Engineer: How can a nanobody grip a surface where leucine, proline and valine lie close to charged side chains? It has to cover the greasy groups without stranding a charge. The target is the microcin J25-processing protein McjB C-terminal domain-containing protein, from Gammaproteobacteria.

Target sequence: MINLHEEAAWVRSKIESVVDKGWFYFGSDFPINACKHASMLFCYHLAQKGYSKPIYLVFGISKKRGGEVGHWWVESEGILVDITADQFNLIEDSELSYKIKTRRLYLPVYCVPTLNAPHHKVFELVPKELWAWNEDDVSEIYLDELSIFYSRLL

Starting nanobody: EVQLVESGGGLVQPGRSLTLSCAASGFTFNYYIMGWYRQAPGKQRELVAAILRSITEYADSVKGRFTISRDNAKNSIYLQMNSLRPEDTALYYCAITTSGGGDIGSEDAVDYWGQGTQVTVSS

Here is the predicted structure of the unmutated complex.
Amino acid sequence: MINLHEEAAWVRSKIESVVDKGWFYFGSDFPINACKHASMLFCYHLAQKGYSKPIYLVFGISKKRGGEVGHWWVESEGILVDITADQFNLIEDSELSYKIKTRRLYLPVYCVPTLNAPHHKVFELVPKELWAWNEDDVSEIYLDELSIFYSRLL
Amino acid sequence: EVQLVESGGGLVQPGRSLTLSCAASGFTFNYYIMGWYRQAPGKQRELVAAILRSITEYADSVKGRFTISRDNAKNSIYLQMNSLRPEDTALYYCAITTSGGGDIGSEDAVDYWGQGTQVTVSS
């Protein structure tokens, strides 16, 4: 049985251990602006571990004056997994929506039933449907880079 | 079972210092918010200070006088309380919030409470 929480914590910890190397898309500013790449890495990790349930990449936006803030995370089996939400503790207020700012502090790792996470109060899904993650939909170049990075975490 | 054990409370004169300690046990990961709340007689518990990794938050009434810190190896937090005033008199609780993304100033955000340690500031 694969424990999603343990796997999310593992992936987050491994990224942190190599941020000084600047590999892939994870540098010393991690977790800032890393949400999509971290979500993709987590999906890849689950596939490598033999996780058999559908895995969904989820994108949401939170509106602000003059724009919007986007965020990516993962959902599977009614569980929300997010390993970069704490970026919102670090990003300047002027770059955030009111809904994001007023719900600080955010945890570095979420692995909870979807309705128990703050995401549904902060973000609207775009599109409003979950996107099943599939390696065949990932560009060959990106997947190669991802797999090389992943091999360095092992 | 999550357990929080506070210590370090006592009776002190105004202007003096105390350090509170809280040791946490009974959980398996370190990505959570720990904090100190206090409750004066007849009042709700109010946030004093919170810490998440290196990020801290303080109530306005204690900024500059109180400092929260964390020792990850001992799974413990501390509250250094300087320049104590009679209005700091309260039962001080260690707290853990595991859900995040909510109003940590409200006691409703807290998932686990300690038993409390009394701090009394009186001349």
């Amino acid at each position: 049985m694969i424990n999603l929480h343990e796997e999310a914590a593992w992936v987050r910890s491994k990224i942190e251990s190599v941020v000084d190397k600047g590999w892939f898309y994870f540098g010393s500013d991690f977790p800032i602006n890393a949400c999509k790449h971290a979500s993709m890495l987590f999906c890849y990790h689950l596939a490598q571990k033999g996780y058999s349930k559908p895995i969904y990449l989820v994108f949401g936006i939170s509106k602000k004056r003059g724009g919007e803030v986007g965020h990516w995370w993962v959902e599977s089996e009614g569980i929300l997994v997010d390993i970069t939400a704490d970026q919102f503790n670090l990003i300047e207020d002027s770059e955030l929506s009111y809904k994001i700012k007023t719900r600080r502090l955010y945890l570095p790792v979420y692995c909870v039933p979807t309705l128990n996470a703050p995401h549904h109060k902060v973000f609207e899904l775009v599109p409003k449907e979950l996107w099943a993650w599939n390696e065949d939909d990932v560009s060959e170049i990106y997947l190669d880079e991802l797999s090389i990075f992943y091999s360095r975490l092992l | 079972e999550v357990q929080l054990v506070e210590s370090g409370g006592g009776l002190v004169q105004p202007g003096r210092s105390l350090t509170l300690s809280c040791a946490a046990s009974g959980f398996t990961f370190n990505y959570y918010i720990m904090g100190w709340y206090r409750q004066a007689p007849g009042k709700q518990r109010e946030l004093v200070a919170a810490i998440l990794r290196s990020i801290t938050e303080y109530a306005d009434s204690v900024k500059g006088r109180f400092t929260i810190s964390r020792d990850n190896a001992k799974n413990s937090i501390y509250l250094q309380m300087n320049s104590l005033r009679p209005e700091d008199t309260a039962l001080y609780y260690c707290a853990i919030t595991t859900s995040g993304g909510g109003d940590i100033g409200s006691e409703d955000a807290v998932d686990y409470w300690g038993q409390g340690t009394q701090v009394t500031v009186s001349s």

Analyst: Structures and outcomes alike come from computer prediction, with no assay behind them. Numbering runs sequentially along each chain, not by an antibody scheme. Every change is in the binder, and each candidate is compared with the reference, the best design so far.

Engineer: In CDR3, S99 only grazes target L107 and Y110. What does S99Q do?

Analyst: It is predicted to strengthen binding and becomes the reference. Q99 rests against target H5, probably because glutamine spans a gap that serine cannot.

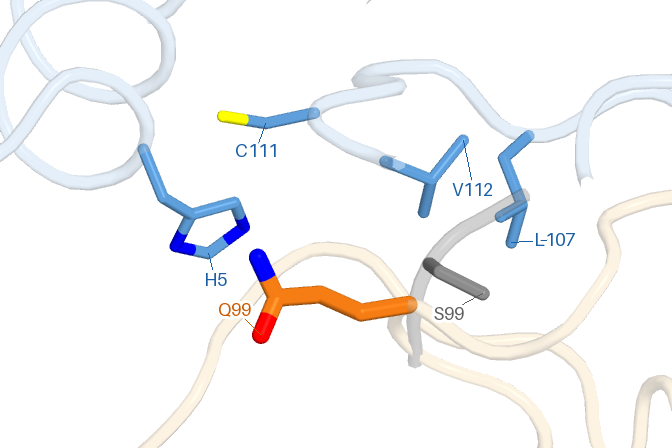
S99Q with the old binder laid onto the new pose, showing the old side chain in gray, the new in orange and target H5, L107, C111 and V112 in blue. Only one of the repeated predictions is pictured each time, with dashes for its possible hydrogen bonds; the description keeps to bonds found in a majority of the models.

Engineer: What about Y31V, T98N and I104E?

Analyst: In CDR1, Y31 covers target A9, R12, P108 and V109, and hydrogen-bonds to E16 and the S13 backbone. In CDR3, T98 skims target L107 and V109, while I104 lies against target R104 and L105. The candidate scores far below the reference. No reliable pose emerges. Valine lacks tyrosine's reach and hydroxyl, but any of the changes could contribute.

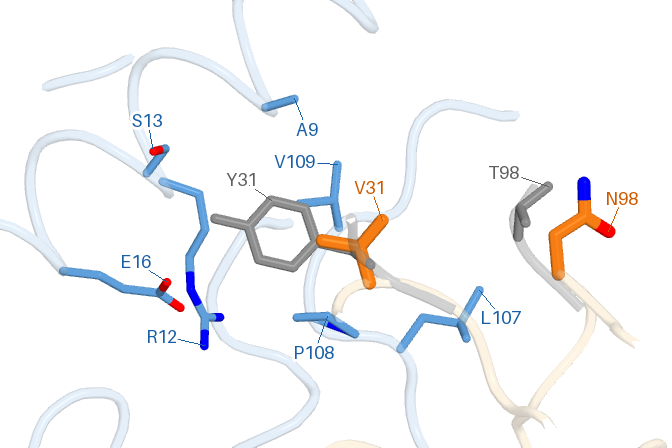
Y31V and T98N beside target A9, R12, S13, E16, L107, P108 and V109.

Engineer: And Y31L with I33V and R53Q?

Analyst: Near that tyrosine, I33 contacts target L105 and L107. In CDR2, R53 forms a salt bridge with target E16, close to the positive R12. The calculation strongly disfavors this set. The binder shifts, L31 keeps only target V109, and Q53 loses the bridge. New contacts around target L105 and L107 apparently cannot compensate.

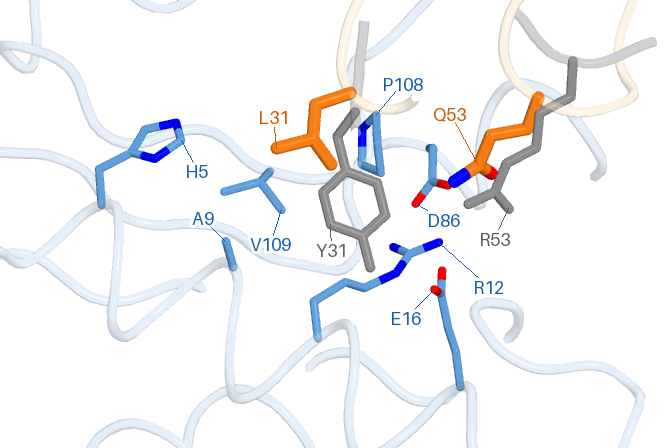
Y31L and R53Q with target H5, A9, R12, E16, D86, P108 and V109.

Engineer: L52 in CDR2 sits on target P108, and G102 in CDR3 brushes target L105, Y110, N116 and P118. How do L52F and G102V fare?

Analyst: They are predicted to weaken binding greatly. F52 still meets target P108, but binder Y31 loses its packing against A9 and R12 and its hydrogen bond to E16. Added bulk at either position may unseat the tyrosine.

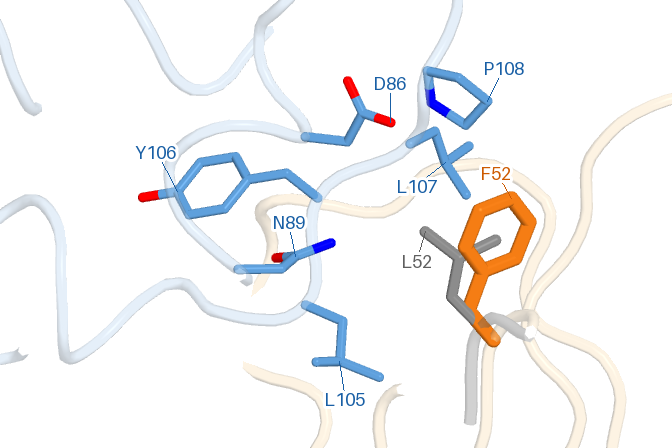
L52F among target D86, N89, L105, Y106, L107 and P108.

Engineer: Suppose Y31P and I104V join T56S, at a CDR2 position that just reaches target L105?

Analyst: That scores below the reference. P31 retains only target P108, V104 only L105, and S56 has no stable partner. Binder Q99 also leaves H5. The smaller side chains plausibly cover too little surface.

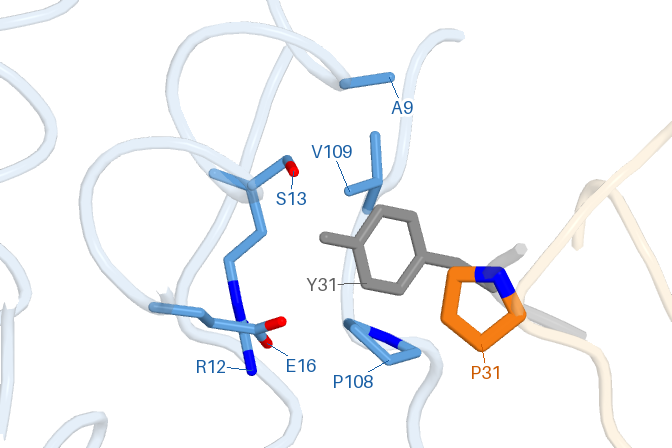
Y31P with target A9, R12, S13, E16, P108 and V109.

Engineer: What if only CDR1 changes, with Y31V at the hydrogen-bonding tyrosine and I33V over the target's leucines?

Analyst: The pair is computed to be highly unfavorable. There is no dependable pose to interpret, though every candidate replacing Y31 falls behind, which suggests that its ring and hydroxyl matter.

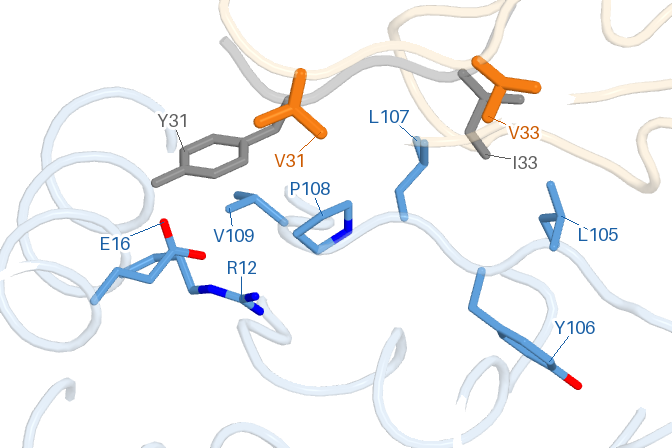
Y31V and I33V near target R12, E16, L105, Y106, L107, P108 and V109.

Engineer: In CDR3, binder D103 makes a salt bridge with target R103, while binder G105 has no lasting contact. What happens with D103R and G105S?

Analyst: Binding is predicted to weaken. The new arginine lies against target T102 and R103, S105 remains unengaged, and Q99 loses target H5. Replacing attraction with repulsion is a likely cause, though that change is not isolated.

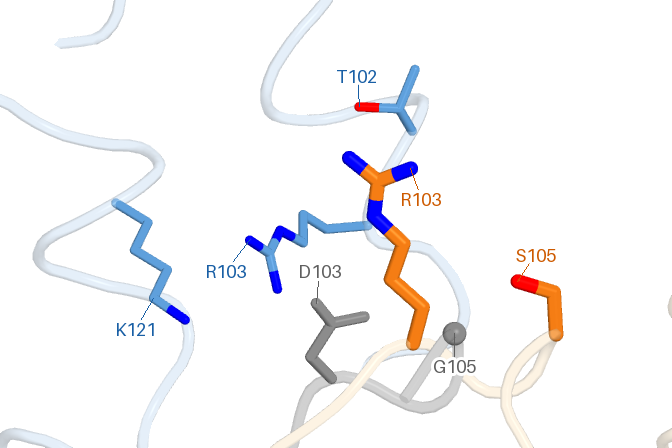
D103R and G105S with target T102, R103 and K121.

Engineer: How about I51M, R53H and G102W?

Analyst: I51 in CDR2 grazes target L105, R53 pairs with target E16, and G102 makes only glancing contacts. This combination scores far below the reference. Its placement is uncertain, so I can only infer that mostly neutral histidine is a poor partner for glutamate, or that tryptophan crowds the loop.

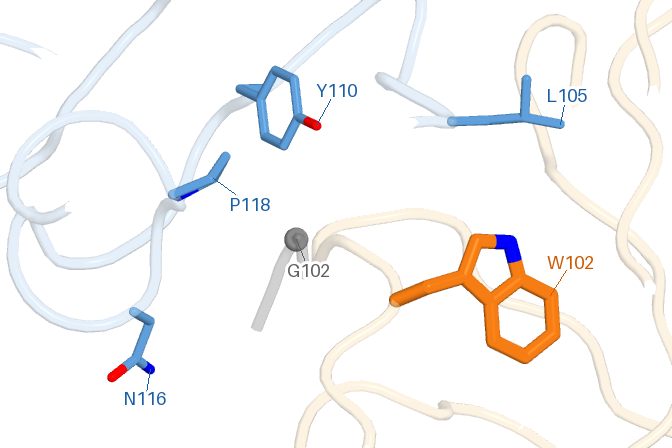
G102W laid onto the earlier design's pose, with target L105, Y110, N116 and P118.

Engineer: T98 and G102 both touch the target lightly. What comes of T98P with G102L?

Analyst: They are heavily disfavored by the calculation, and no trustworthy pose results. Proline may distort the CDR3 backbone, while leucine may need more room than glycine leaves.

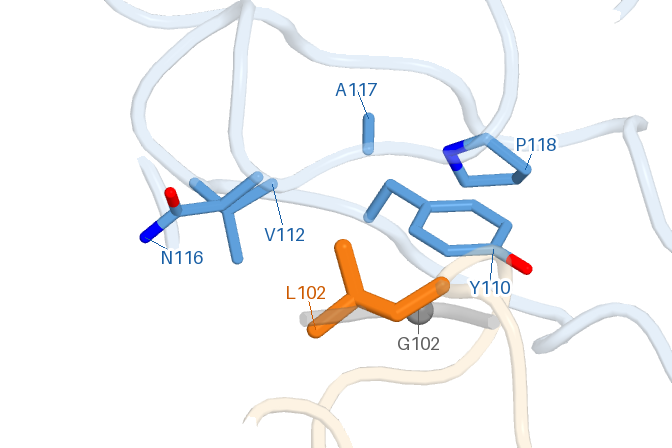
G102L laid onto the earlier design's pose, with target Y110, V112, N116, A117 and P118.

Engineer: And T97V, T98I and G100S, all in CDR3?

Analyst: T97 rests on target L107, T98 skims L107 and V109, and G100 brushes target V112 and N116. The calculation favors this candidate, making it the reference. Its contacts stay the same, so they do not explain the gain. Exchanging threonine hydroxyls for hydrocarbon may suit the greasy surroundings of L107.

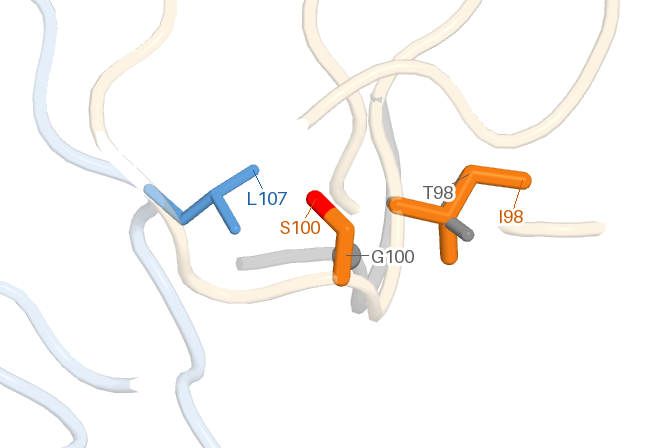
T98I and G100S with target L107.

Engineer: The new S100 still only brushes target V112 and N116. What does S100D do alone?

Analyst: It is predicted to weaken binding sharply. D100 meets target L107 and hydrogen-bonds to Y110, but the pose shifts. Binder E57, Q99 and D103 lose target R104, H5 and R103, respectively. Accommodating the carboxylate seems to cost more than the local contacts repay.

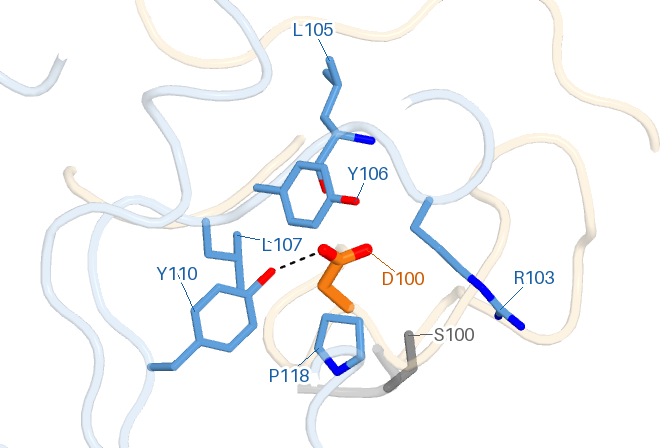
S100D with the old binder laid onto the new pose, showing target R103, L105, Y106, L107, Y110 and P118.

Engineer: E57 in CDR2 lies against target R104 and L105, and G102 now grazes only N116. What of E57M with G102A?

Analyst: This scores above the reference and replaces it. Both positions keep their partners, although binder D103 loses its salt bridge, so that bridge appears dispensable. Methionine may better match the leucine and the arginine's hydrocarbon stem, or alanine may steady the loop with little bulk.

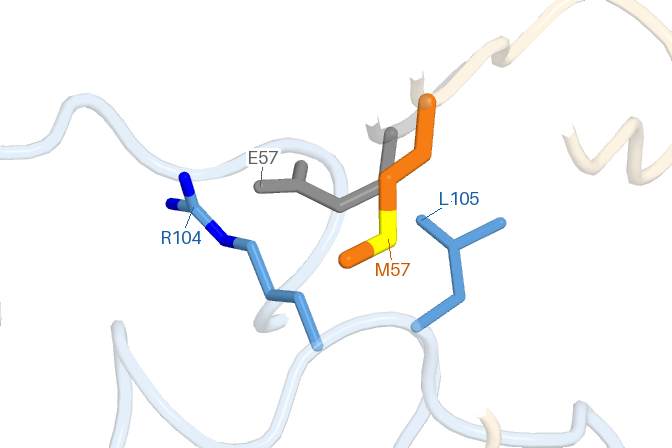
E57M beside target R104 and L105.

Engineer: What follows from Q99E and G101P?

Analyst: In this reference, Q99 contacts target H5 and hydrogen-bonds to the C111 backbone. G101 skims target Y110, V112, N116, A117 and P118. The pair is computed to be very unfavorable. E99 loses both interactions, P101 settles against target N116, and binder V97 leaves L107. Glutamate cannot donate a hydrogen bond as glutamine does, which may matter, and proline may also reshape the loop.

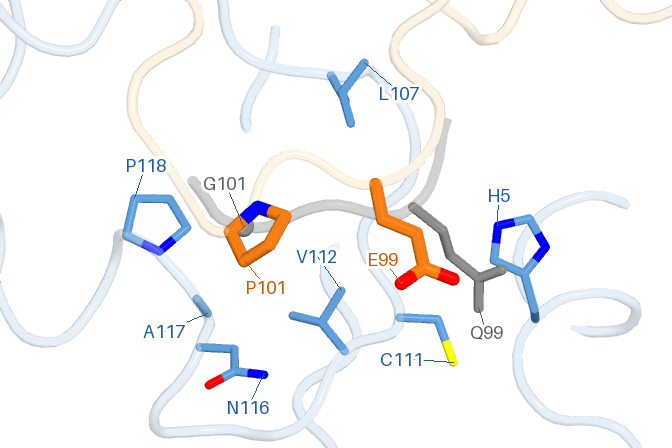
G101P and Q99E with target H5, L107, C111, V112, N116, A117 and P118.

Engineer: Binder R53 bridges to target E16 but also sits near target R12. How does R53E come out?

Analyst: Far below the reference in the calculation. E53 finds no stable partner, even with R12 nearby, and binder V97 loses target L107. This single change suggests that pairing with E16 outweighs repulsion from R12, and that an acid here may be pushed away.

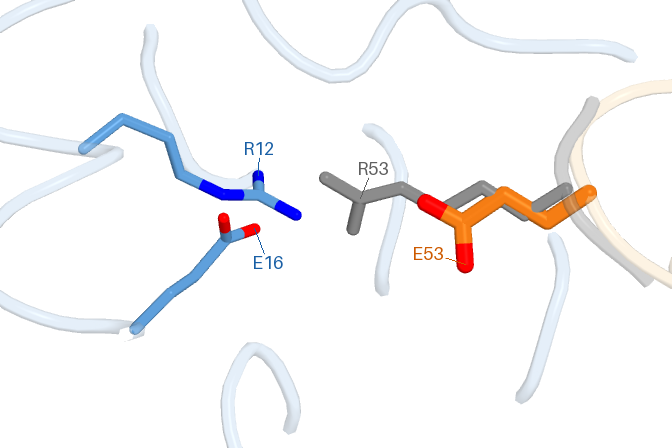
R53E with target R12 and E16.

Engineer: Consider L52V, V97Y and Q99I, where the old residues engage target P108, L107, and H5 with C111, respectively.

Analyst: The calculation strongly disfavors them. V52 contacts target L105 and P108, but Y97 and I99 make only faint contact. Binder I55 gains target N89 and binder D103 recovers its salt bridge, apparently to little avail. Tyrosine may fit poorly, and isoleucine's side chain cannot hydrogen-bond.

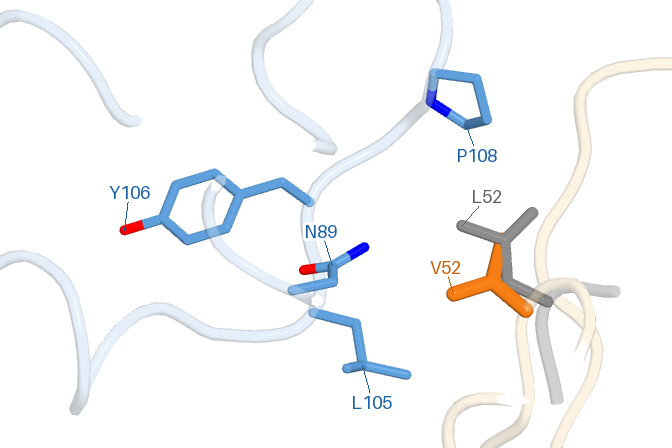
L52V among target N89, L105, Y106 and P108.

Engineer: Which design is best overall?

Analyst: The one carrying E57M, T97V, T98I, S99Q, G100S and G102A. It scores far above the start, with a confidently predicted interface.

Final sequence: EVQLVESGGGLVQPGRSLTLSCAASGFTFNYYIMGWYRQAPGKQRELVAAILRSITMYADSVKGRFTISRDNAKNSIYLQMNSLRPEDTALYYCAIVIQSGADIGSEDAVDYWGQGTQVTVSS

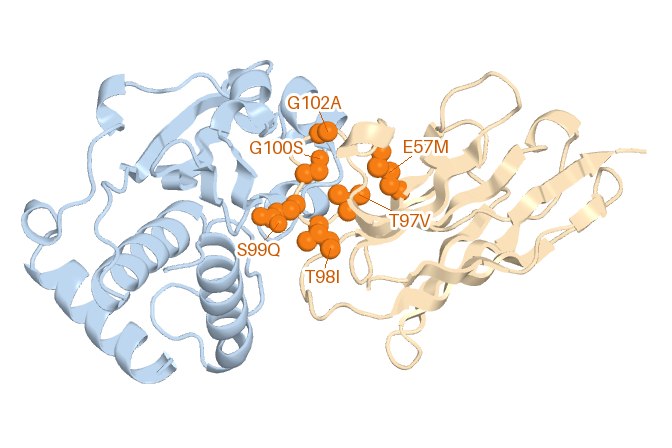
The whole final complex, with the target pale blue, the binder pale orange and side chains that differ from the start as orange spheres.

Engineer: So what does this target want from a binder?

Analyst: The predictions favor hydrophobic cover over target L105, L107 and P108, supplied by binder I33, L52, M57, V97 and I104, with I55 on target L90. Around that patch, they favor well-matched polar partners: binder Y31 packing broadly and hydrogen-bonding to target S13 and E16, a positive R53 facing E16, and a long, neutral Q99 reaching target H5 and C111.

They disfavor acids at binder positions 53 and 100, each seen as a single change. Combined changes also argue, less directly, against replacing Y31 or Q99, putting aromatic rings at 52 or 97, introducing proline at 98 or 101, placing arginine at 103, or going larger than alanine at 102.